# Shaping a minibinder against an SGNH/GDSL hydrolase

The surface this binder covers is a patchwork of helices and loops, where exposed tyrosine, methionine and leucine side chains sit among acidic residues and arginines. It belongs to an SGNH/GDSL hydrolase family protein from Veillonella montpellierensis, and the 69-residue minibinder lays two helices across it.

Target sequence: MRIVCIGDSLTHGYGVTFGSGWVELLSAAYEGRIQFVNVGIDGDTLEGMLYRVHRLITDADMVILMGGTNNVLMGRDATSCLTLLDRIIRVVQEEEIPLMVCLAPPIDGEIAEENGVLRDYNELVRHYCEDRHIHTIDFYHLIDTHRKKGEALYVGDVHVNERGHQYMANLAQAAIDAYGDLR

Starting binder: HILTPEEERKERARKHIKKYAKSLGENFEKYLEKVKKSSGSEEEAKENKAEGEYFEFRFKTLIEELKKV

Predicted starting complex, target first:
């Protein structure tokens, strides 16, 4: 089984030691029974993901998609981000590939003002996916809950640390296991 | 002089675009070094070409984002 993880630096694992990103932690947790292909690119936008999605999914058994944080940080609104995400999702669905969509974790530090737009975007994505029976993985609520308890989960303003990546991997594993149980 | 909320958001977007540009440039330099060291296999050449075209797309994206702020 081959799962392709499409995203930005939050998927690529920027800011943590090699092997400590949530995608690589997932690969280790499944002990090679599932091949995870990390195609996260630092700084990538939804436009960039749309540009490359068709090539990336050619041999995928499942896609895990997370995008929009960089669009929000560049000043784009929630509705425009959802429009681009919809286009990416349609490409995956036309190939009849199973899809899970992640709700990106919150922004921290001095640029946390953009969390209002990010939260609005994530809410639009959640409703979009519910209407279409697409599974979501809510990294926003997960990380937001732990950081509000005082846990240090960031390497800077945007990128989660190794503990944050472990939380994300655990939630993603639970989602993948639950999807397999329903099949 | 007090910036409006709209002006403040544009200023934050410009700061993020600057970080995007720095990362893009660093990754492009790594890409160029990879191409110089390539074995010349047909498969590797195809992968390098596709990656180069994606860098072109990313540089065009940077220019378009700069026009918006």
């Amino acid at each position: 089984m081959r799962i392709v993880c499409i995203g930005d630096s939050l998927t690529h694992g920027y800011g943590v030691t090699f092997g400590s990103g949530w995608v690589e932690l997932l690969s280790a947790a499944y002990e090679g029974r599932i091949q995870f292909v990390n195609v996260g690119i630092d700084g990538d936008t939804l436009e960039g993901m749309l540009y490359r999605v068709h090539r990336l999914i050619t041999d995928a058994d499942m896609v895990i998609l997370m995008g929009g944080t960089n669009n929000v940080l560049m000043g784009r609104d929630a509705t425009s981000c959802l429009t681009l995400l919809d286009r990416i999702i349609r490409v995956v669905q036309e190939e009849e590939i199973p899809l899970m969509v992640c709700l990106a974790p919150p922004i921290d530090g001095e640029i946390a003002e953009e969390n209002g737009v990010l939260r609005d975007y994530n809410e639009l994505v959640r409703h979009y996916c519910e209407d279409r029976h697409i599974h979501t993985i809510d990294f926003y609520h997960l990380i937001d809950t732990h950081r509000k308890k005082g846990e240090a989960l960031y390497v800077g303003d945007v990128h989660v640390n190794e503990r944050g990546h472990q939380y994300m991997a655990n939630l993603a594993q639970a989602a993948i296991d639950a999807y397999g149980d329903l099949r | 002089h007090i910036l409006t909320p709209e002006e403040e958001r544009k200023e934050r977007a410009r700061k993020h675009i600057k970080k995007y540009a720095k990362s893009l440039g660093e990754n492009f330099e790594k890409y160029l070094e990879k191409v110089k060291k390539s074995s010349g296999s047909e498969e590797e050449a195809k992968e390098n070409k596709a990656e180069g075209e994606y860098f072109e797309f990313r540089f065009k994206t940077l220019i378009e984002e700069l026009k918006k702020v």

The structures here are computed rather than measured, so read every effect on binding as a prediction. Each design is compared with the current lead, initially the starting binder, and mutations are always in the binder.

## 1. E53→D

E53, on helix 2, only grazes target Y51. What does shortening it to aspartate do?

Prediction: The modelled interaction is about the same, and the mutation is dropped. D53 still grazes Y51, though binder R9 loses its contacts with target G75 and R76.

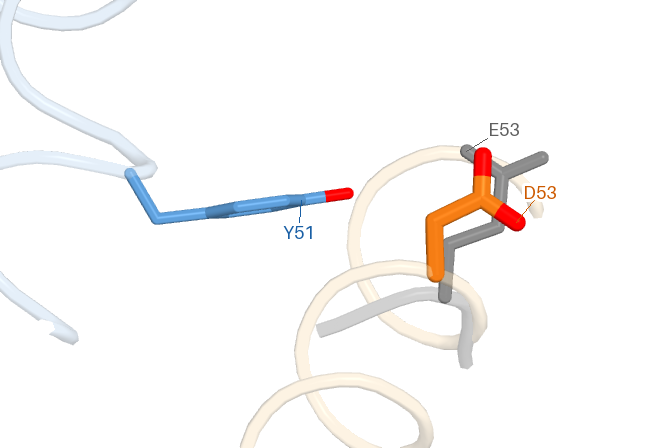
E53→D beside target Y51, with the old side chain gray, the new one orange and the target blue. Only one of the repeated predictions is pictured each time, with dashes for its possible hydrogen bonds; the description keeps to bonds found in a majority of the models.

## 2. Y54→R

Y54, on helix 2, nestles among target I41, G48, Y51 and R52 and hydrogen-bonds to D44. How does arginine fare there?

Prediction: The calculation strongly disfavors it, so Y54 stays. No reliable bound arrangement emerges. A flexible, charged chain probably cannot replace the ring's broad packing.

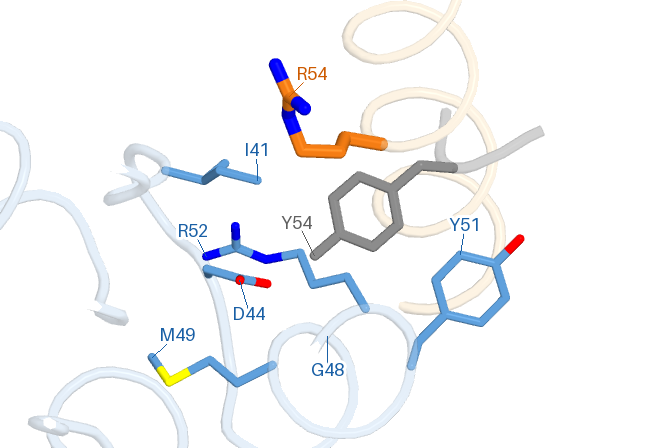
Y54→R among target I41, D44, G48, Y51 and R52.

## 3. T61→H

T61, on helix 2, makes no consistent contact with the target. What happens with histidine?

Prediction: The modelled interaction gets stronger, and this becomes the current lead. H61 rests against target T45 and E47, suggesting that its ring spans a gap threonine cannot. The gain comes despite binder R9 losing its hydrogen bonds and salt bridge.

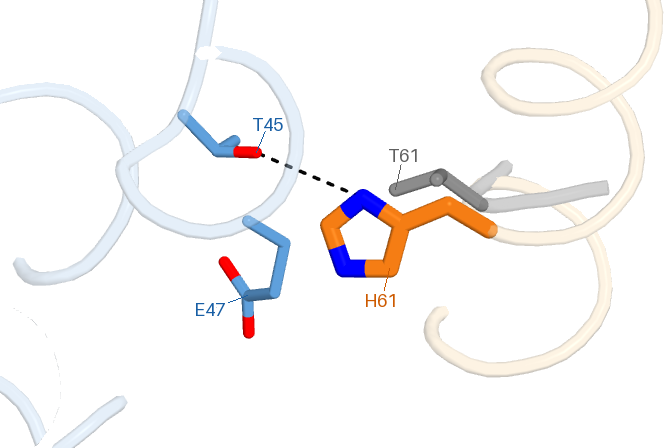
T61→H beside target T45 and E47.

## 4. E53→D

With H61 in place, binder E53 still just brushes target Y51. Does aspartate matter in this setting?

Prediction: The calculation shows no preference, and E53 stays. D53 remains marginal, while binder R9 regains a hydrogen bond to the backbone of target R76.

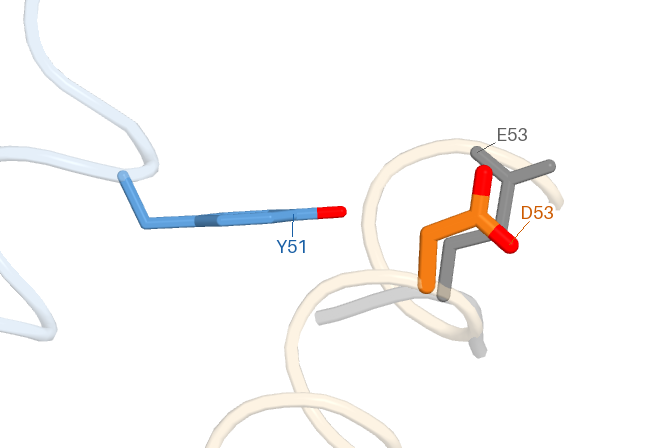
E53→D next to target Y51.

## 5. R58→E

R58, on helix 2, hydrogen-bonds to the backbone of target D42. What follows from reversing its charge?

Prediction: Modelled binding hardly moves, and the current lead stands. E58 gives up that bond and sits near the similarly charged target D44. These contacts do not explain the tolerance.

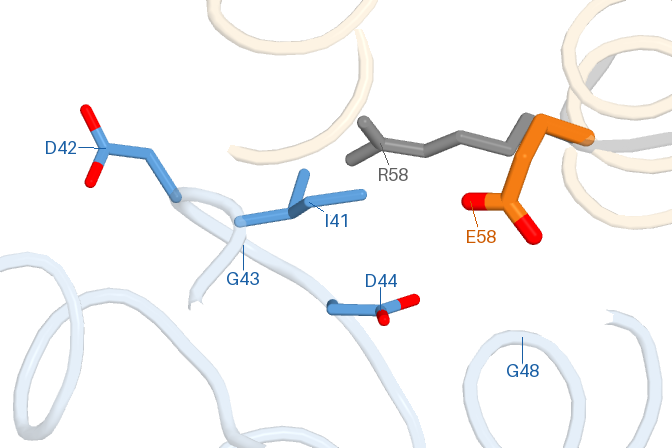
R58→E near target D42, G43 and D44.

## 6. K68→W

K68, late in helix 2, lies near another positive charge, target R76. How does tryptophan compare?

Prediction: The two come out about level in the calculation, so K68 stays. W68 lies against R76, and binder R9 gains hydrogen bonds to the target backbone. Relieving the repulsion may matter little if water already screens it.

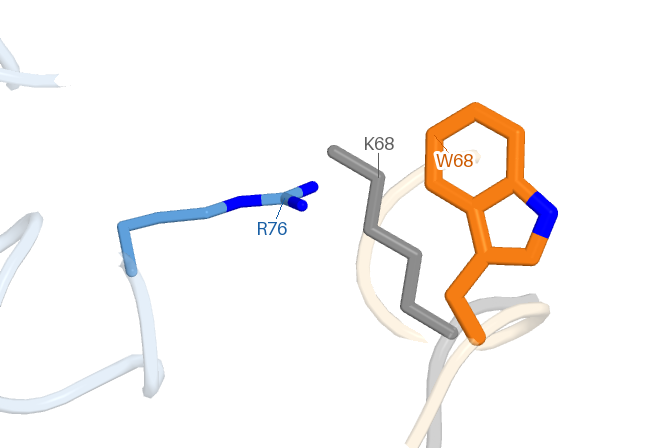
K68→W beside target R76.

## 7. A21→L

A21, on helix 1, has no lasting contact with the target. What does a bulkier leucine do?

Prediction: The calculation favors it, and L21 joins the current lead. It has no lasting target contact either, but other contacts shift: binder Y20 settles against target N70 and binder R58 bonds to the backbone of target G43, while binder H16 and E65 lose contacts. The effect may be indirect, through packing within the binder.

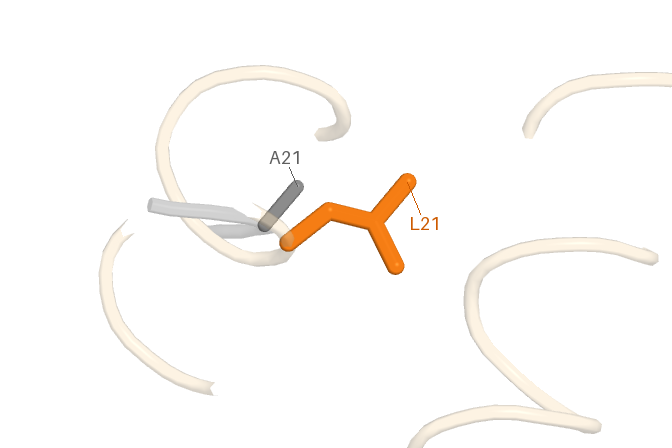
A21→L, with no target residue close enough to draw.

## 8. P5→A

P5, early in helix 1, skims target E113. Does replacing it with alanine register?

Prediction: The modelled interaction is essentially unchanged, and P5 stays. A5 is just as peripheral, although binder E65 regains contact with target M74.

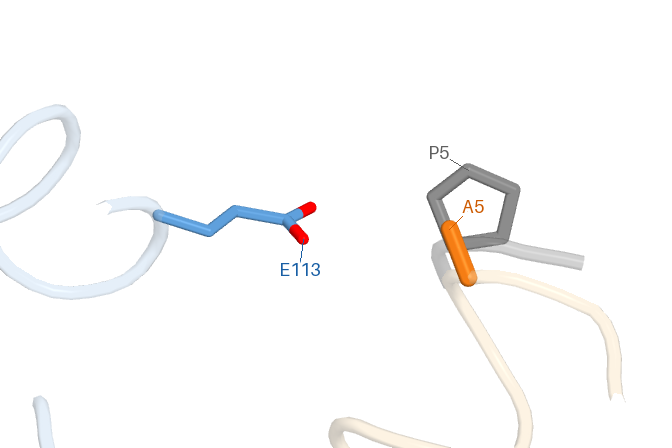
P5→A near target E113.

## 9. Y20→M

Y20, on helix 1, lies against target N70 and M74 and hydrogen-bonds to N70. What happens with methionine?

Prediction: The modelled interaction strengthens, and M20 is carried forward. It fits against target G43, N70 and M74, while binder H16 recovers its hydrogen bond to N70. A flexible nonpolar chain may suit this patch better than a rigid ring, even though a few helix 2 contacts disappear.

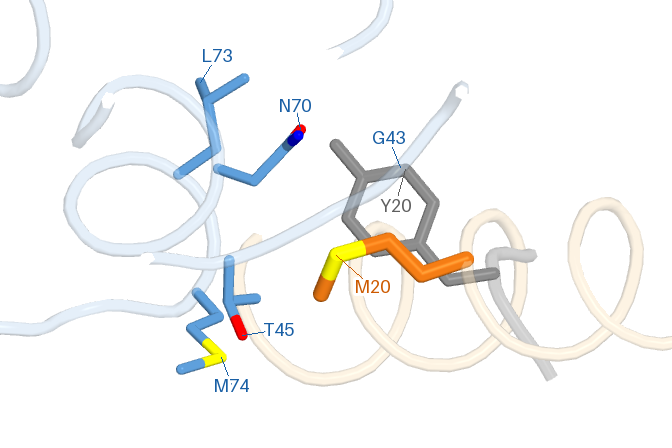
Y20→M among target G43, N70, L73 and M74.

## 10. E53→M/V69→Y

Binder E53 grazes target Y51, and V69, at the binder's tail, grazes target R76. What do methionine and tyrosine do together?

Prediction: The pair is neither favored nor disfavored by the calculation, and is not kept. M53 stays marginal, while Y69 hydrogen-bonds to target R76 and the M74 backbone. Bonds from a mobile chain end may offer little over bonds to water.

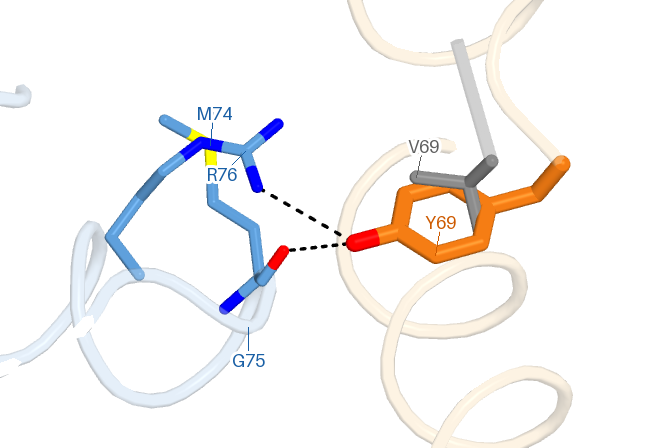
V69→Y beside target M74, G75 and R76.

## 11. E53→D

In the current lead, now carrying L21 and M20, E53 keeps its glancing contact with target Y51. How does aspartate fare here?

Prediction: Computed binding holds steady, and E53 stays. D53 makes the same light contact, so this position probably contributes little.

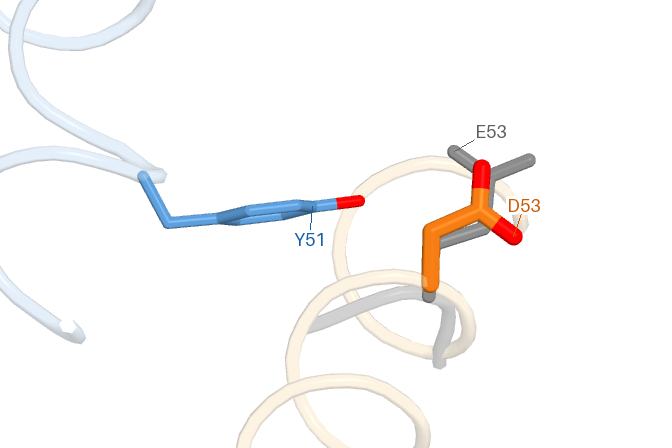
E53→D alongside target Y51.

## 12. Y54→K

Binder Y54 still contacts target I41, G48, Y51 and R52 and bonds to D44. What does lysine do in its place?

Prediction: The modelled interaction gets weaker, and Y54 stays. K54 retains only the Y51 contact, and binder A50 and R58 each lose a target contact. As with arginine, the likely cost is the missing ring and hydroxyl, perhaps compounded by positive charge near target R52.

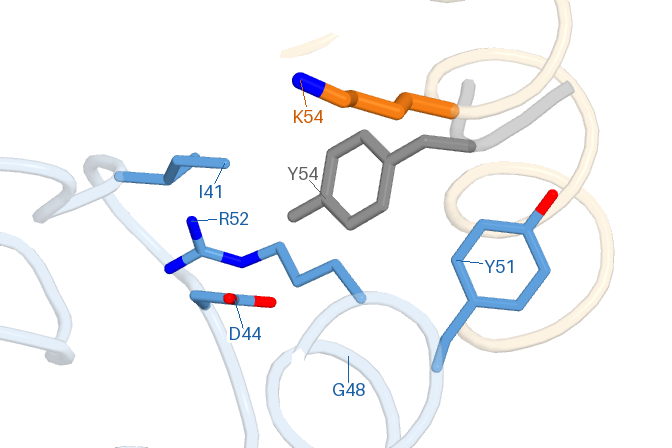
Y54→K among target I41, D44, G48, Y51 and R52.

## 13. Y54→K/H61→N

Binder Y54 fills the site around target Y51, and binder H61 leans on target E47. What if they become lysine and asparagine?

Prediction: The modelled interaction is far weaker, and neither mutation is kept. K54 contacts target Y51 and R52, while N61 scarcely reaches T45 and E47. The drop exceeds that for Y54→K alone, suggesting that histidine supplies packing the smaller asparagine cannot.

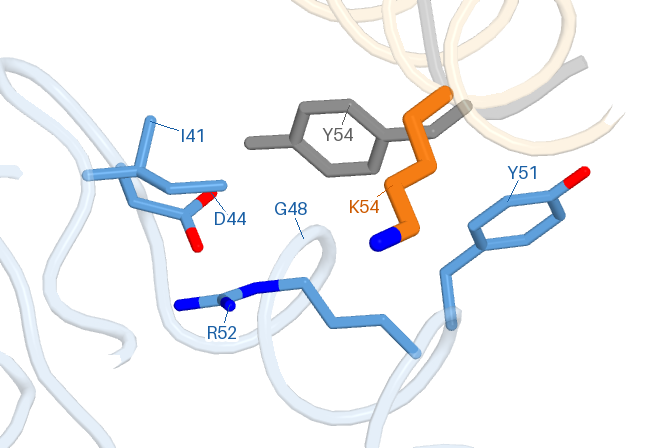
Y54→K in the double mutant, with target I41, D44, Y51 and R52.

## 14. N27→Q/R58→M

N27, on helix 1, lightly touches target I41 and D42. Binder R58 now bonds to the backbone of target G43 and forms a salt bridge with D44. How do glutamine and methionine compare?

Prediction: The calculation favors the pair, which enters the current lead. Q27 hydrogen-bonds to the D42 backbone, while M58 only skims the target. Binder Y54, F57 and H61 gain contacts, and M20 loses target G43. Glutamine's longer reach or a better seating of helix 2 could be responsible, but neither mutation is tested alone.

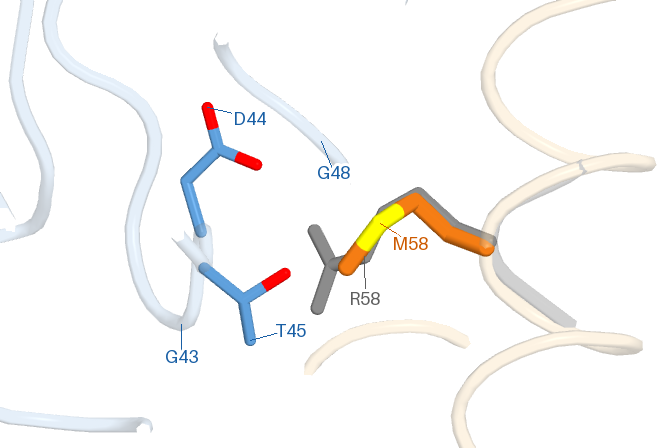
R58→M near target G43, D44, T45 and G48.

## 15. A50→I

A50, on helix 2, sits against target R55. What does the larger isoleucine change?

Prediction: Modelled binding is much the same, so A50 stays. I50 meets the same arginine, and binder F57 loses contact with target G48. The extra bulk apparently finds no new partner.

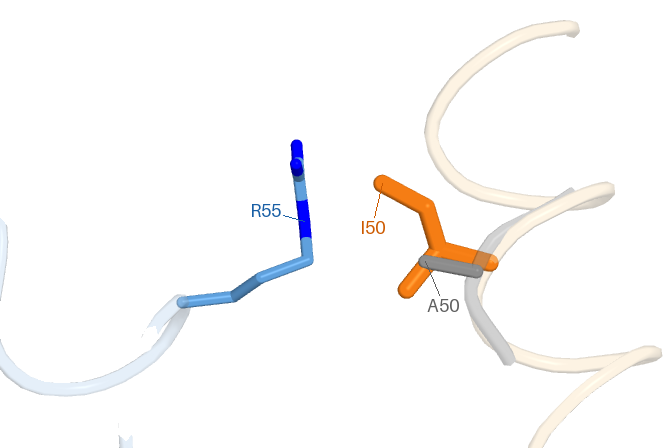
A50→I beside target R55.

## 16. R12→M

R12, on helix 1, forms salt bridges with target E113 and E114. What happens with uncharged methionine?

Prediction: The calculation finds little difference, and R12 stays. M12 rests against target I111 instead. That nonpolar contact may offset the lost salt bridges, or they may contribute little to begin with.

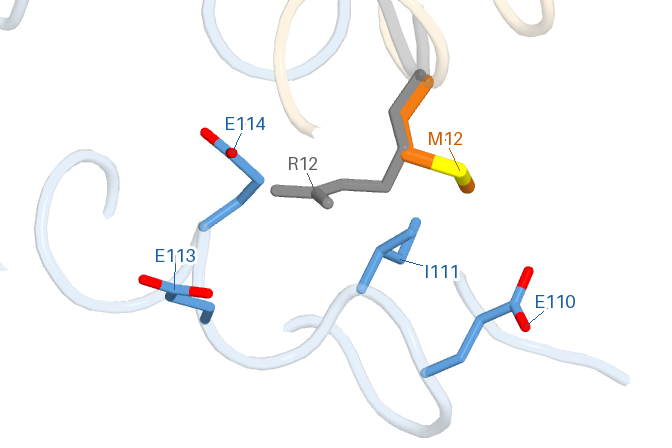
R12→M near target I111, E113 and E114.

## The final design

Design 14 is the best overall. It carries Y20→M/A21→L/N27→Q/R58→M/T61→H, and its modelled interaction is far stronger than the starting binder's.

Final binder: HILTPEEERKERARKHIKKMLKSLGEQFEKYLEKVKKSSGSEEEAKENKAEGEYFEFMFKHLIEELKKV

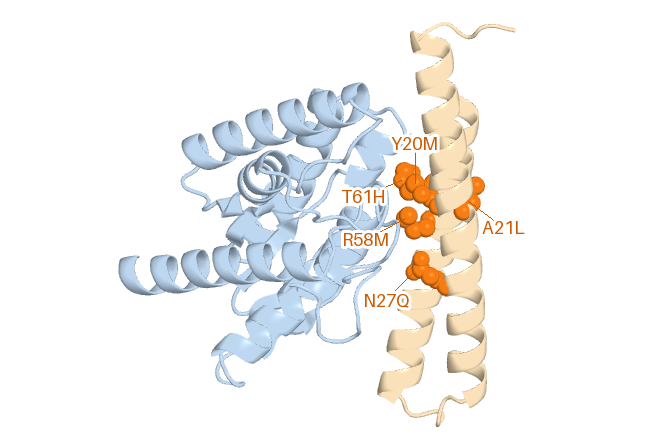
The final complex, with the target pale blue, the binder pale orange and the side chains that differ from the start as orange spheres.

## What this target wants

The predictions favor rings along binder helix 2. Y54 fills the site formed by target I41, G48, Y51 and R52 and bonds to D44, while H61 reaches target T45 and E47. Binder F57 lies between them, though it is never varied.

On helix 1, they favor a flexible, nonpolar M20 against target N70 and M74, and leucine at 21, probably as internal support. Binder Q27, which reaches the backbone of target D42, is favored together with M58.

The calculations argue against replacing binder Y54 with a long, positively charged chain and, at least alongside K54, against shrinking H61 to asparagine. They are largely indifferent to the mutations tried at binder positions 5, 12, 50, 53, 68 and 69, even those that add hydrogen bonds or remove a charge repulsion.